Sequence changes in a nanobody designed against a BON domain-containing protein

Target, a BON domain-containing protein from the Sinorhizobium/Ensifer group: MFGLTFASHTTSQRYDIVGVMAVTTAIAYCENLTEIDISVTHERGVIYLDGVVPSITAWEEAQKVANEVTGSPIRNRLRVAS

Starting nanobody, numbered sequentially along the chain: QVQLQESGGGTVQPGGSLKLSCSAAPETPRVLLMMGWFRQAPGQEREFVAGIVWDKGKAYYADSVKGRFTISRDNAMNAVYLQMNSVKAEDTAVYYCAALWARDPSDIANYKDYWGQGTQVTVSS

The two are predicted to dock like this:
Amino acid sequence: MFGLTFASHTTSQRYDIVGVMAVTTAIAYCENLTEIDISVTHERGVIYLDGVVPSITAWEEAQKVANEVTGSPIRNRLRVAS
Amino acid sequence: QVQLQESGGGTVQPGGSLKLSCSAAPETPRVLLMMGWFRQAPGQEREFVAGIVWDKGKAYYADSVKGRFTISRDNAMNAVYLQMNSVKAEDTAVYYCAALWARDPSDIANYKDYWGQGTQVTVSS
């Protein structure tokens, strides 16, 4: 049933393979998010964001930053404190 | 071109310990943002193991290794270390060092990932 083109056309799976690392990096260096503890995890092809943020603006920024880095689905579970 | 050099792989008994090392040459004009480790067992996809954000030194771990593996760094040497304790048979894999570089951390679309050649870790009785 499945065609296999593994070895000859294995493309770099940069975002799939390094997605946690890249999203973590991008958030860690985002000026608006530097003081916020945001946890980035990966499970079954989905990137999860967890933590408490001070505003909806920070919530949206974390989503935006993660989306810019990876093509993986983002599940944004951050909670807004105020 | 960035070169990553891994070392420290080998055979270890279940419950034992092993330390992996990796260093990276400078990639001017890019700066090092993060280094980490991935692993790949036969028939499986390469998976994230641990990483450390270079600026702040904050470490991140896959759930499968939390409490058993510790990642650390040496800023001056652009080196990262993975201390593997309480190893299990499922830790058997080729371990790859990876580094993320960019001209600027805000240049998200142009993050560059670089990989080592891999070092074999085998956990067997």
């Amino acid at each position: 049933m499945f065609g296999l083109t593994f070895a000859s056309h294995t493309t770099s799976q940069r975002y799939d393979i390094v997605g946690v690392m890249a999203v973590t990096t991008a958030i860690a260096y985002c000026e608006n998010l530097t003081e916020i503890d945001i946890s980035v995890t990966h499970e079954r092809g989905v990137i999860y964001l967890d933590g408490v943020v001070p505003s909806i603006t920070a919530w949206e920024e974390a989503q935006k930053v993660a989306n810019e880095v990876t093509g993986s689905p983002i599940r944004n579970r951050l909670r807004v404190a105020s | 071109q960035v070169q990553l050099q891994e070392s420290g792989g080998g055979t270890v008994q279940p419950g034992g310990s092993l330390k992996l090392s990796c260093s990276a040459a400078p990639e001017t004009p890019r700066v090092l943002l993060m280094m980490g480790w991935f692993r790949q067992a036969p028939g499986q996809e390469r998976e994230f193991v641990a990483g450390i954000v270079w600026d702040k030194g904050k470490a991140y771990y896959a759930d499968s290794v939390k409490g058993r593996f510790t990642i650390s760094r040496d800023n001056a040497m652009n080196a990262v270390y993975l201390q593997m304790n309480s190893v299990k048979a499922e830790d058997t894999a080729v371990y790859y060092c990876a580094a993320l570089w960019a001209r600027d951390p805000s240049d998200i679309a142009n993050y560059k990932d670089y990989w080592g050649q891999g070092t074999q870790v085998t956990v067997s009785s």

All structures, and all effects of changes on binding, are computed rather than measured.

Round 1. The modeled complex suggests that K56S+Y111L leaves binding about the same as in the starting design. Binder residue 56 gives up only a marginal contact with target Thr34. Leu111 keeps the tyrosine's contact with target Ala22 but not Thr25, so a smaller hydrophobic side chain appears tolerable in this pose. The starting design remains the parent sequence, which is replaced only by a variant that improves on it.

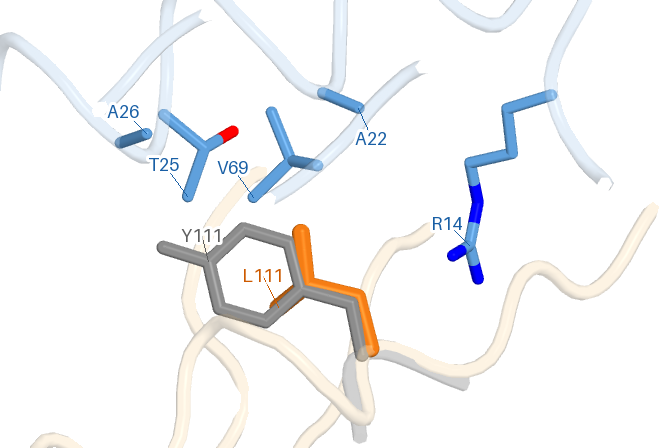
Y111L, with the old side chain in gray, the new one in orange and target residues including Ala22, Thr25 and Val69 in blue. Each close-up shows one of several predicted models, with close polar atoms joined by dashes; the discussion ignores those that don't recur across predictions.

Round 2. Compared with the parent sequence, Y60N+L100Q+P105W+D113N produces roughly equivalent predicted binding. Binder Asn60 hydrogen-bonds to target Thr24 and the Val40 backbone, and binder Gln100 to target Thr25. The pose shifts, however, and binder Leu33 loses its backbone hydrogen bond to target Tyr29. The new polar contacts may only offset such losses.

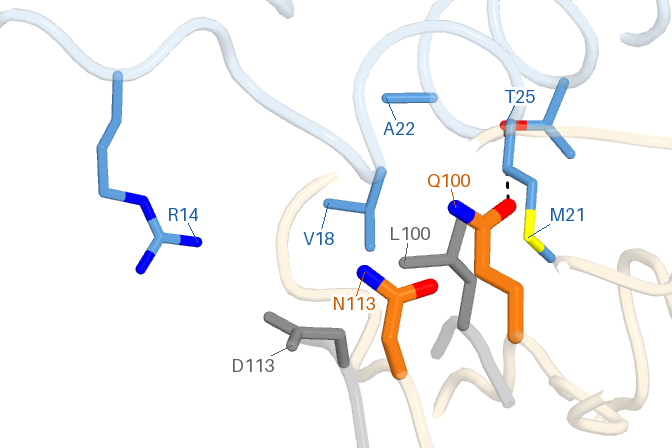
L100Q+D113N with target Arg14, Val18, Met21, Ala22 and Thr25.

Round 3. Relative to the parent sequence, V31Y+Y60I makes the nanobody a better predicted binder. Binder residue 31 has no stable contact before or after, while Ile60 rests against target Thr24 as the tyrosine does. In a shifted pose, binder Phe48 gains contact with target Met21, and binder Asp55 gains a hydrogen bond to target Tyr29. The smaller isoleucine may allow this reseating, although neither change is tested alone. Both are carried forward.

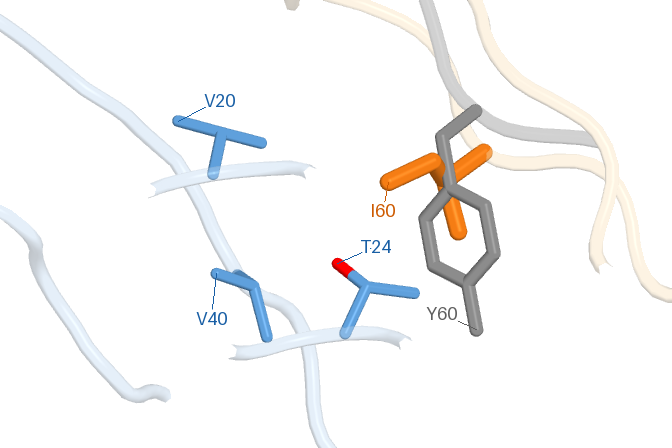
Y60I with target Val20, Thr24 and Val40.

Round 4. Against the new parent sequence, G36R+A98I is predicted to bind far worse. Binder Gly36 and Ala98 lie just within reach of target Met21, and the variant cannot be placed reliably on the target. The larger side chains may fill space that the methionine needs.

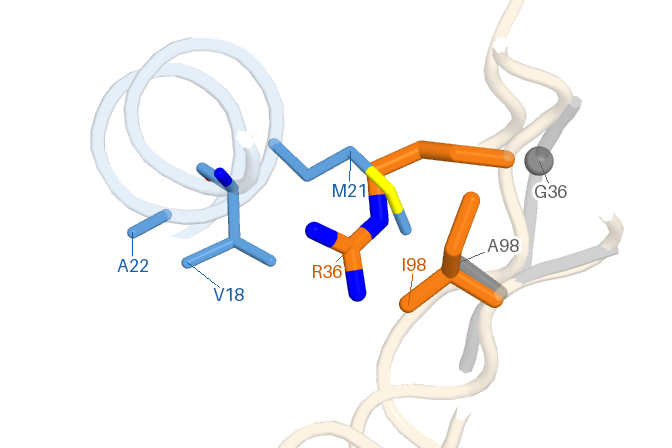
G36R+A98I superposed on the parent pose, with target Val18, Met21 and Ala22.

Round 5. After Y31W+K58Y+A109P+Y111I, the computed affinity is lower. In the parent, binder Tyr111 now lies against target Val18, Ala22 and Val69 and hydrogen-bonds to the Val69 backbone. Isoleucine has no hydroxyl and meets target Thr25 instead. Neutral Tyr58 also forfeits the binder's salt bridge to target Asp37, and either loss could contribute.

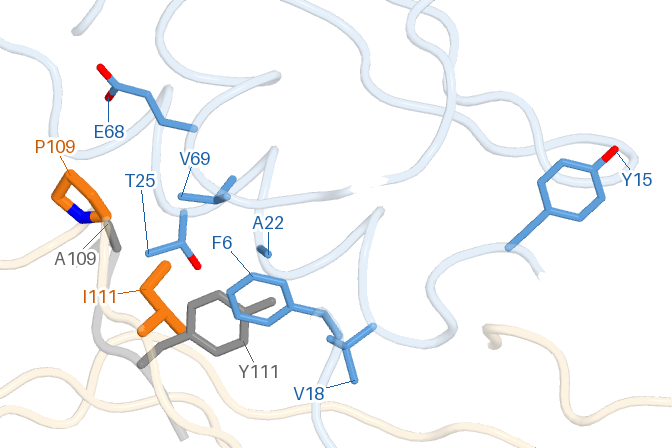
A109P+Y111I with target residues including Val18, Ala22, Thr25, Glu68 and Val69.

Round 6. When M34L+I60S is introduced, the modeled complex is weaker. Binder Leu34 retains contact with target Met21 and Thr24, but the short, polar Ser60 scarcely reaches that threonine. The binder shifts and loses its salt bridge to target Asp37 and its hydrogen bond to target Val69, so part of the cost may be indirect.

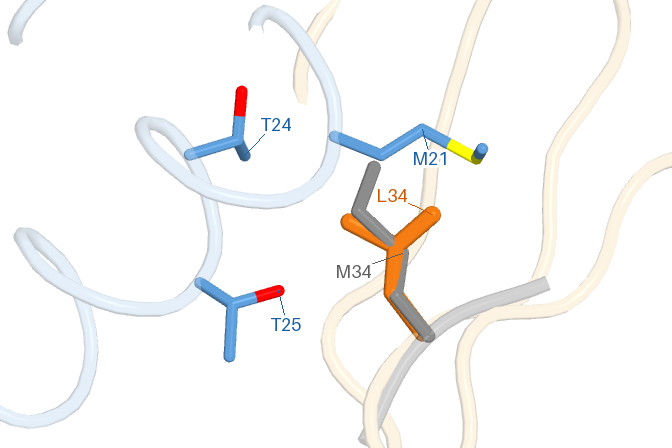
M34L with target Met21, Thr24 and Thr25.

Round 7. Modeling suggests that G36T+Y111E greatly loosens binding relative to the parent sequence. No dependable arrangement of the complex emerges. Threonine adds bulk near target Met21, and glutamate puts a charge where the binder's ring covers nonpolar target Val18, Ala22 and Val69. Both are plausible causes.

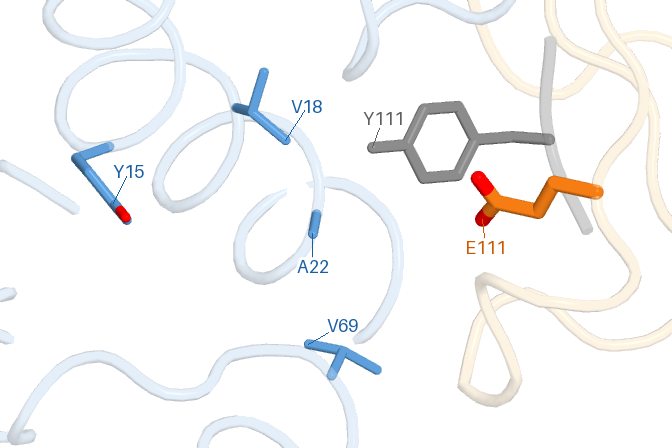
Y111E with target Tyr15, Val18, Ala22 and Val69.

Round 8. M35N+V53W, compared with the parent sequence, produces much looser predicted binding. Binder Val53 contacts target Ala28 and Tyr29, and tryptophan extends this to Thr24 and Thr25. Yet the pose moves, and binder Asp55 and Lys56 lose their packing at that end of the target helix. The large ring may displace its neighbors, or Asn35, as peripheral to the interface as the methionine it replaces, may disturb the nanobody's own core.

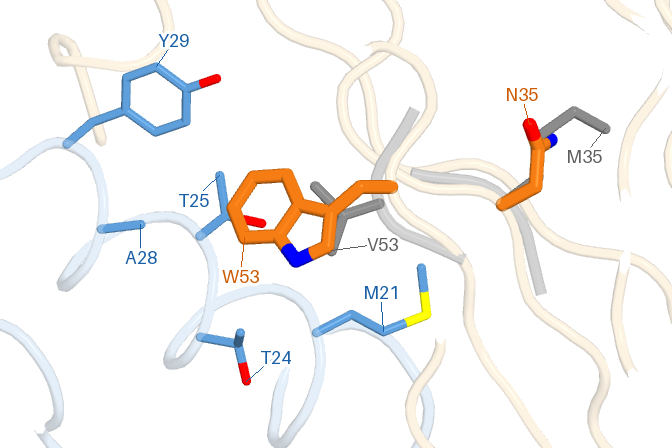
M35N+V53W with target Met21, Thr24, Thr25, Ala28 and Tyr29, the parent superposed on the new pose.

Round 9. Relative to the parent sequence, I108V+D113V is expected to make a better binder. Binder Val108 keeps contact with target Tyr29 and releases Thr25, while binder Leu33 regains its backbone hydrogen bond to that tyrosine. Binder residue 113 still meets target Val18, now with a nonpolar side chain that probably suits it better than a carboxylate. The two contributions cannot be separated, and both changes enter the parent sequence.

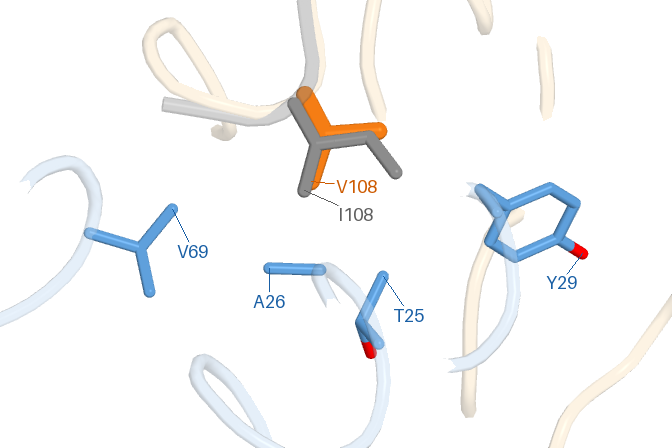
I108V with target Thr25, Ala26, Tyr29 and Val69, the parent superposed on the new pose.

Round 10. L32G+D55R+K58R+I60V is predicted to bind better than the parent sequence. Binder Arg55 preserves the contacts with target Tyr29 and adds a salt bridge to target Glu31, while binder Lys56 pairs with target Glu35. In exchange, binder residue 58 loses its bridge to target Asp37, Val60 only grazes target Thr24, and Gly32 has no lasting contact. Replacing a negative charge with a positive one beside this acidic loop is a likely source of the gain. All four changes are retained.

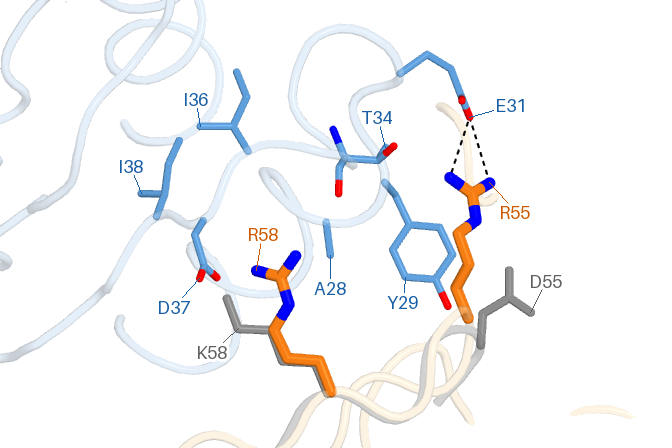
D55R+K58R with target residues including Tyr29, Glu31 and Asp37.

Round 11. After M34I+D104N, the predicted affinity is much lower. Binder Ile34 touches target Met21 and Thr24, as methionine does, and residue 104 remains without a stable partner. Binder Leu100 and Tyr111 lose packing against target Thr25 and Val69, respectively. A β-branched side chain may fit less well than flexible methionine, but the contacts do not explain so large a drop.

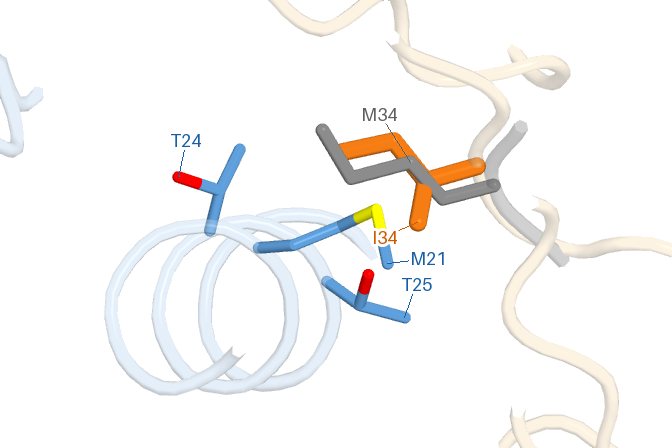
M34I with target Met21, Thr24 and Thr25.

Round 12. When T28S+S106K is introduced, the computed complex is weaker. Binder residue 28 stays out of contact, and Lys106 forms a new salt bridge with target Glu31. Binder Val108 moves from target Thr25 and Ala26 to Glu68 and Val69, and binder Tyr111 leaves target Val18. The added charge pair apparently does not make up for this rearrangement of CDR3.

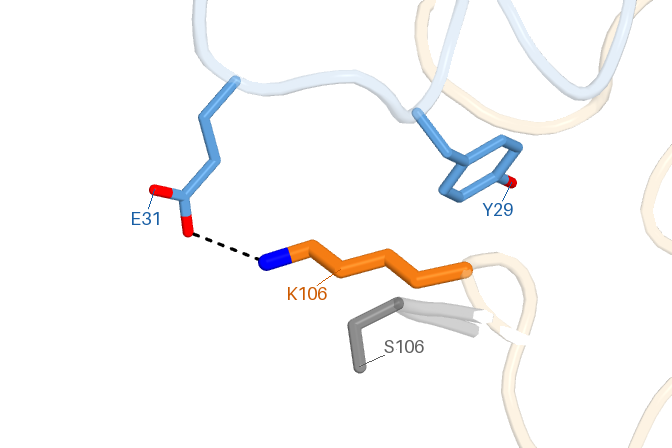
S106K with target Tyr29 and Glu31.

Round 13. The modeled complex suggests that T28S+M34I loosens binding relative to the parent sequence. Binder Ile34 again keeps its partners, but binder Leu100 parts from target Thr25 and binder Leu33 loses its hydrogen bond to target Tyr29. The resemblance to round 11 points toward isoleucine, although T28S also accompanies the decline in round 12.

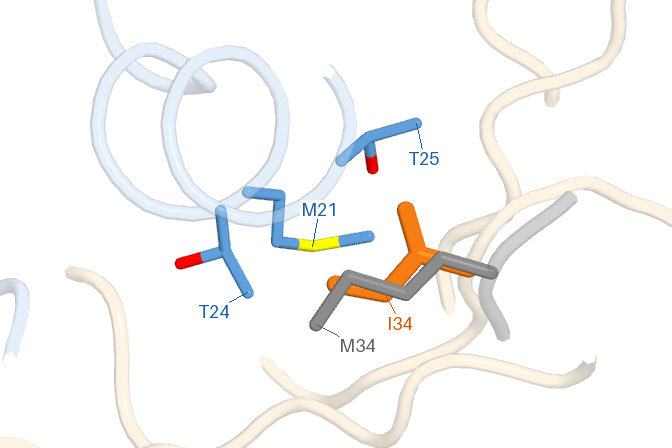
M34I beside target Met21, Thr24 and Thr25.

Round 14. Compared with the parent sequence, W54L+A102S produces looser predicted binding. Binder Trp54 only brushes target Tyr29, and neither new residue makes a persistent contact. The salt bridge from binder Lys56 to target Glu35 disappears, which suggests that the tryptophan may help hold CDR2 in shape.

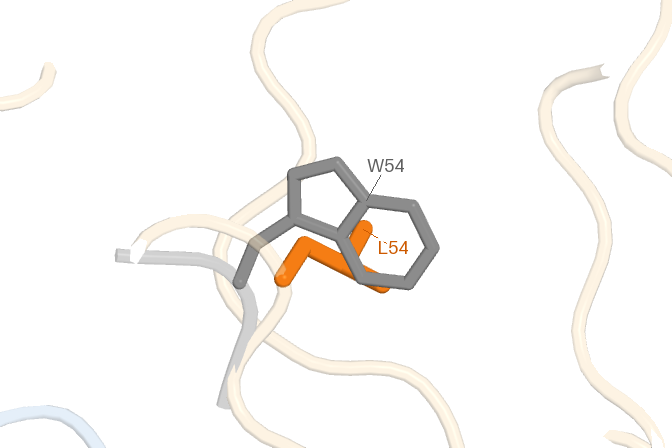
W54L, the parent superposed on the new pose, with no target residue near enough to draw.

Round 15. Relative to the parent sequence, M34W+L100R makes the nanobody a much poorer binder in the model. Binder Leu100 covers target Met21, Ala22 and Thr25, whereas arginine holds none of them. Binder Trp34 meets target Val18, Met21 and Thr25 in a shifted pose that lacks the hydrogen bond from binder Leu33 to target Tyr29. Added bulk and charge seem ill suited to this largely nonpolar helix face.

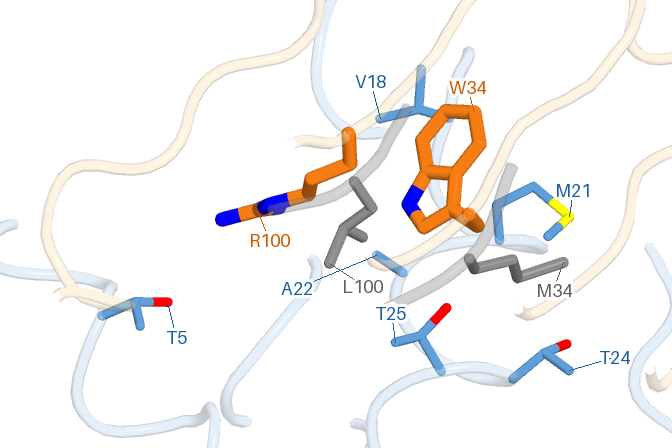
M34W+L100R with target residues including Val18, Met21, Ala22 and Thr25.

Round 16. L33D+M35S+V108L+Y111D is expected to bind far worse than the parent sequence. The variant has no reliable pose, so its contacts are unknown. Aspartates replace binder Leu33, which lies on target Thr25 and Tyr29, and binder Tyr111, which lies on target Val18, Ala22 and Val69. Burying carboxylates at these sites would probably be costly.

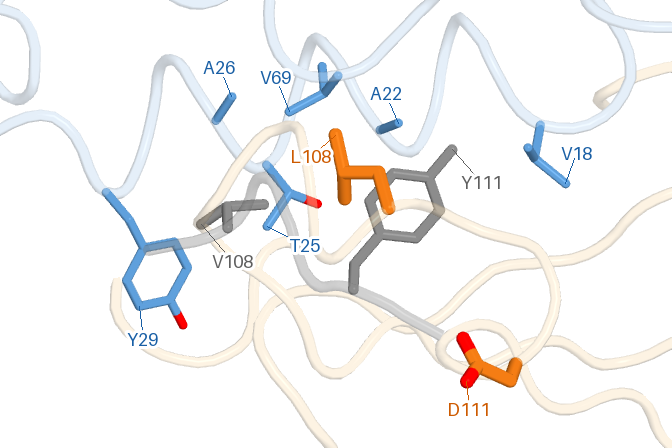
V108L+Y111D superposed on the parent pose, with target residues including Ala22, Thr25 and Val69.

Round 17. After Y111F+V113R, the modeled affinity is much lower. Lacking the hydroxyl, binder Phe111 loses the hydrogen bond to target Val69 and slides from target Val18 and Ala22 toward Thr25 and Ala26. Binder Arg113 takes over the bond to that backbone and adds a salt bridge to target Asp16. These gains may be outweighed by the displaced ring or by a charge against target Val18.

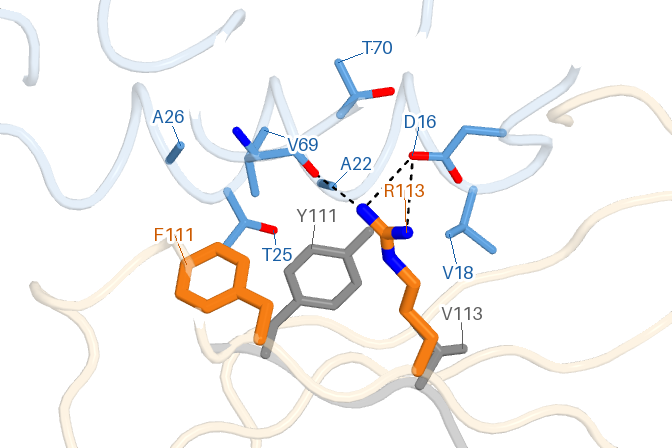
Y111F+V113R with target residues including Asp16, Val18, Thr25 and Val69.

Round 18. When G36L+L100Y is introduced, the predicted complex is far weaker. The nanobody cannot be positioned with confidence. Both changes enlarge binder residues beside target Met21, so crowding is a reasonable inference, as in round 4.

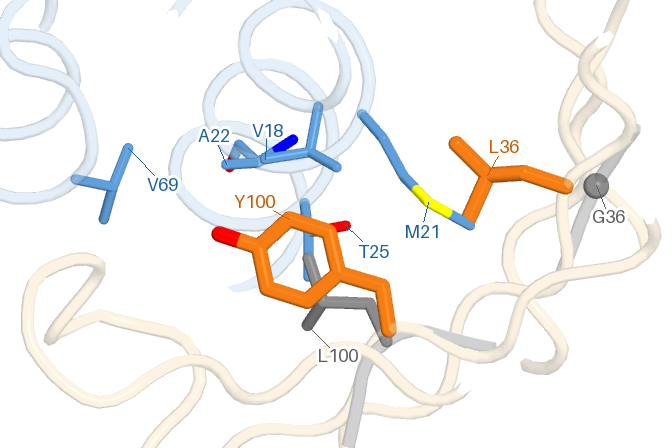
G36L+L100Y superposed on the parent pose, with target residues including Met21, Ala22 and Thr25.

The best design is that of round 10, which differs from the start by V31Y+L32G+D55R+K58R+Y60V+I108V+D113V. It is predicted to bind far better than the starting nanobody, and its interface is modeled with moderate confidence.

Final sequence: QVQLQESGGGTVQPGGSLKLSCSAAPETPRYGLMMGWFRQAPGQEREFVAGIVWRKGRAVYADSVKGRFTISRDNAMNAVYLQMNSVKAEDTAVYYCAALWARDPSDVANYKVYWGQGTQVTVSS

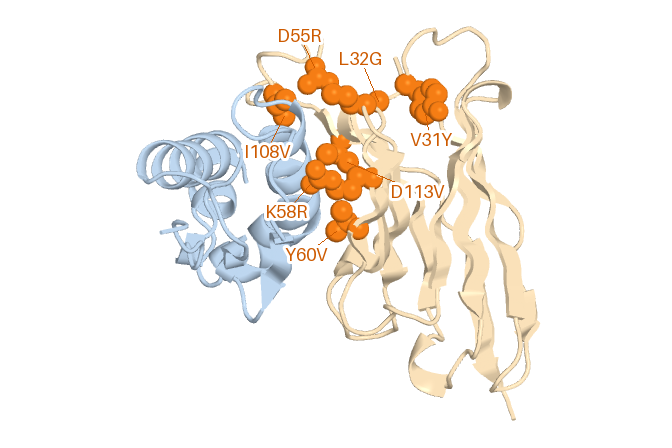
The final complex, with the target in pale blue, the binder in pale orange and side chains that differ from the start as orange spheres.

The predictions favor a hydrophobic binder surface along the target helix from Ile17 to Tyr29. Binder Met34, Phe38, Ala98 and Leu100 surround target Met21, while binder Phe48, Val113 and Trp115 cover the start of the helix. At its other end, binder Leu33, Val53, Arg55 and Pro105 gather around target Tyr29, and binder Val108 lies on target Thr25 and Ala26. Tyrosine is preferred at binder position 111, where it both packs and hydrogen-bonds to target Val69, although leucine is tolerated in the starting design, which lacks that bond. Positive side chains at binder positions 55 and 56 complement target Glu31 and Glu35.

Because every round combines changes, preferences at single positions remain inferences. In the binder, the predictions argue against enlarging Gly36, replacing Met34, placing a bulky ring at 53 or 100, and introducing charge at 33, 100 or 111. They favor preserving the fit along the helix over adding salt bridges that come at its expense.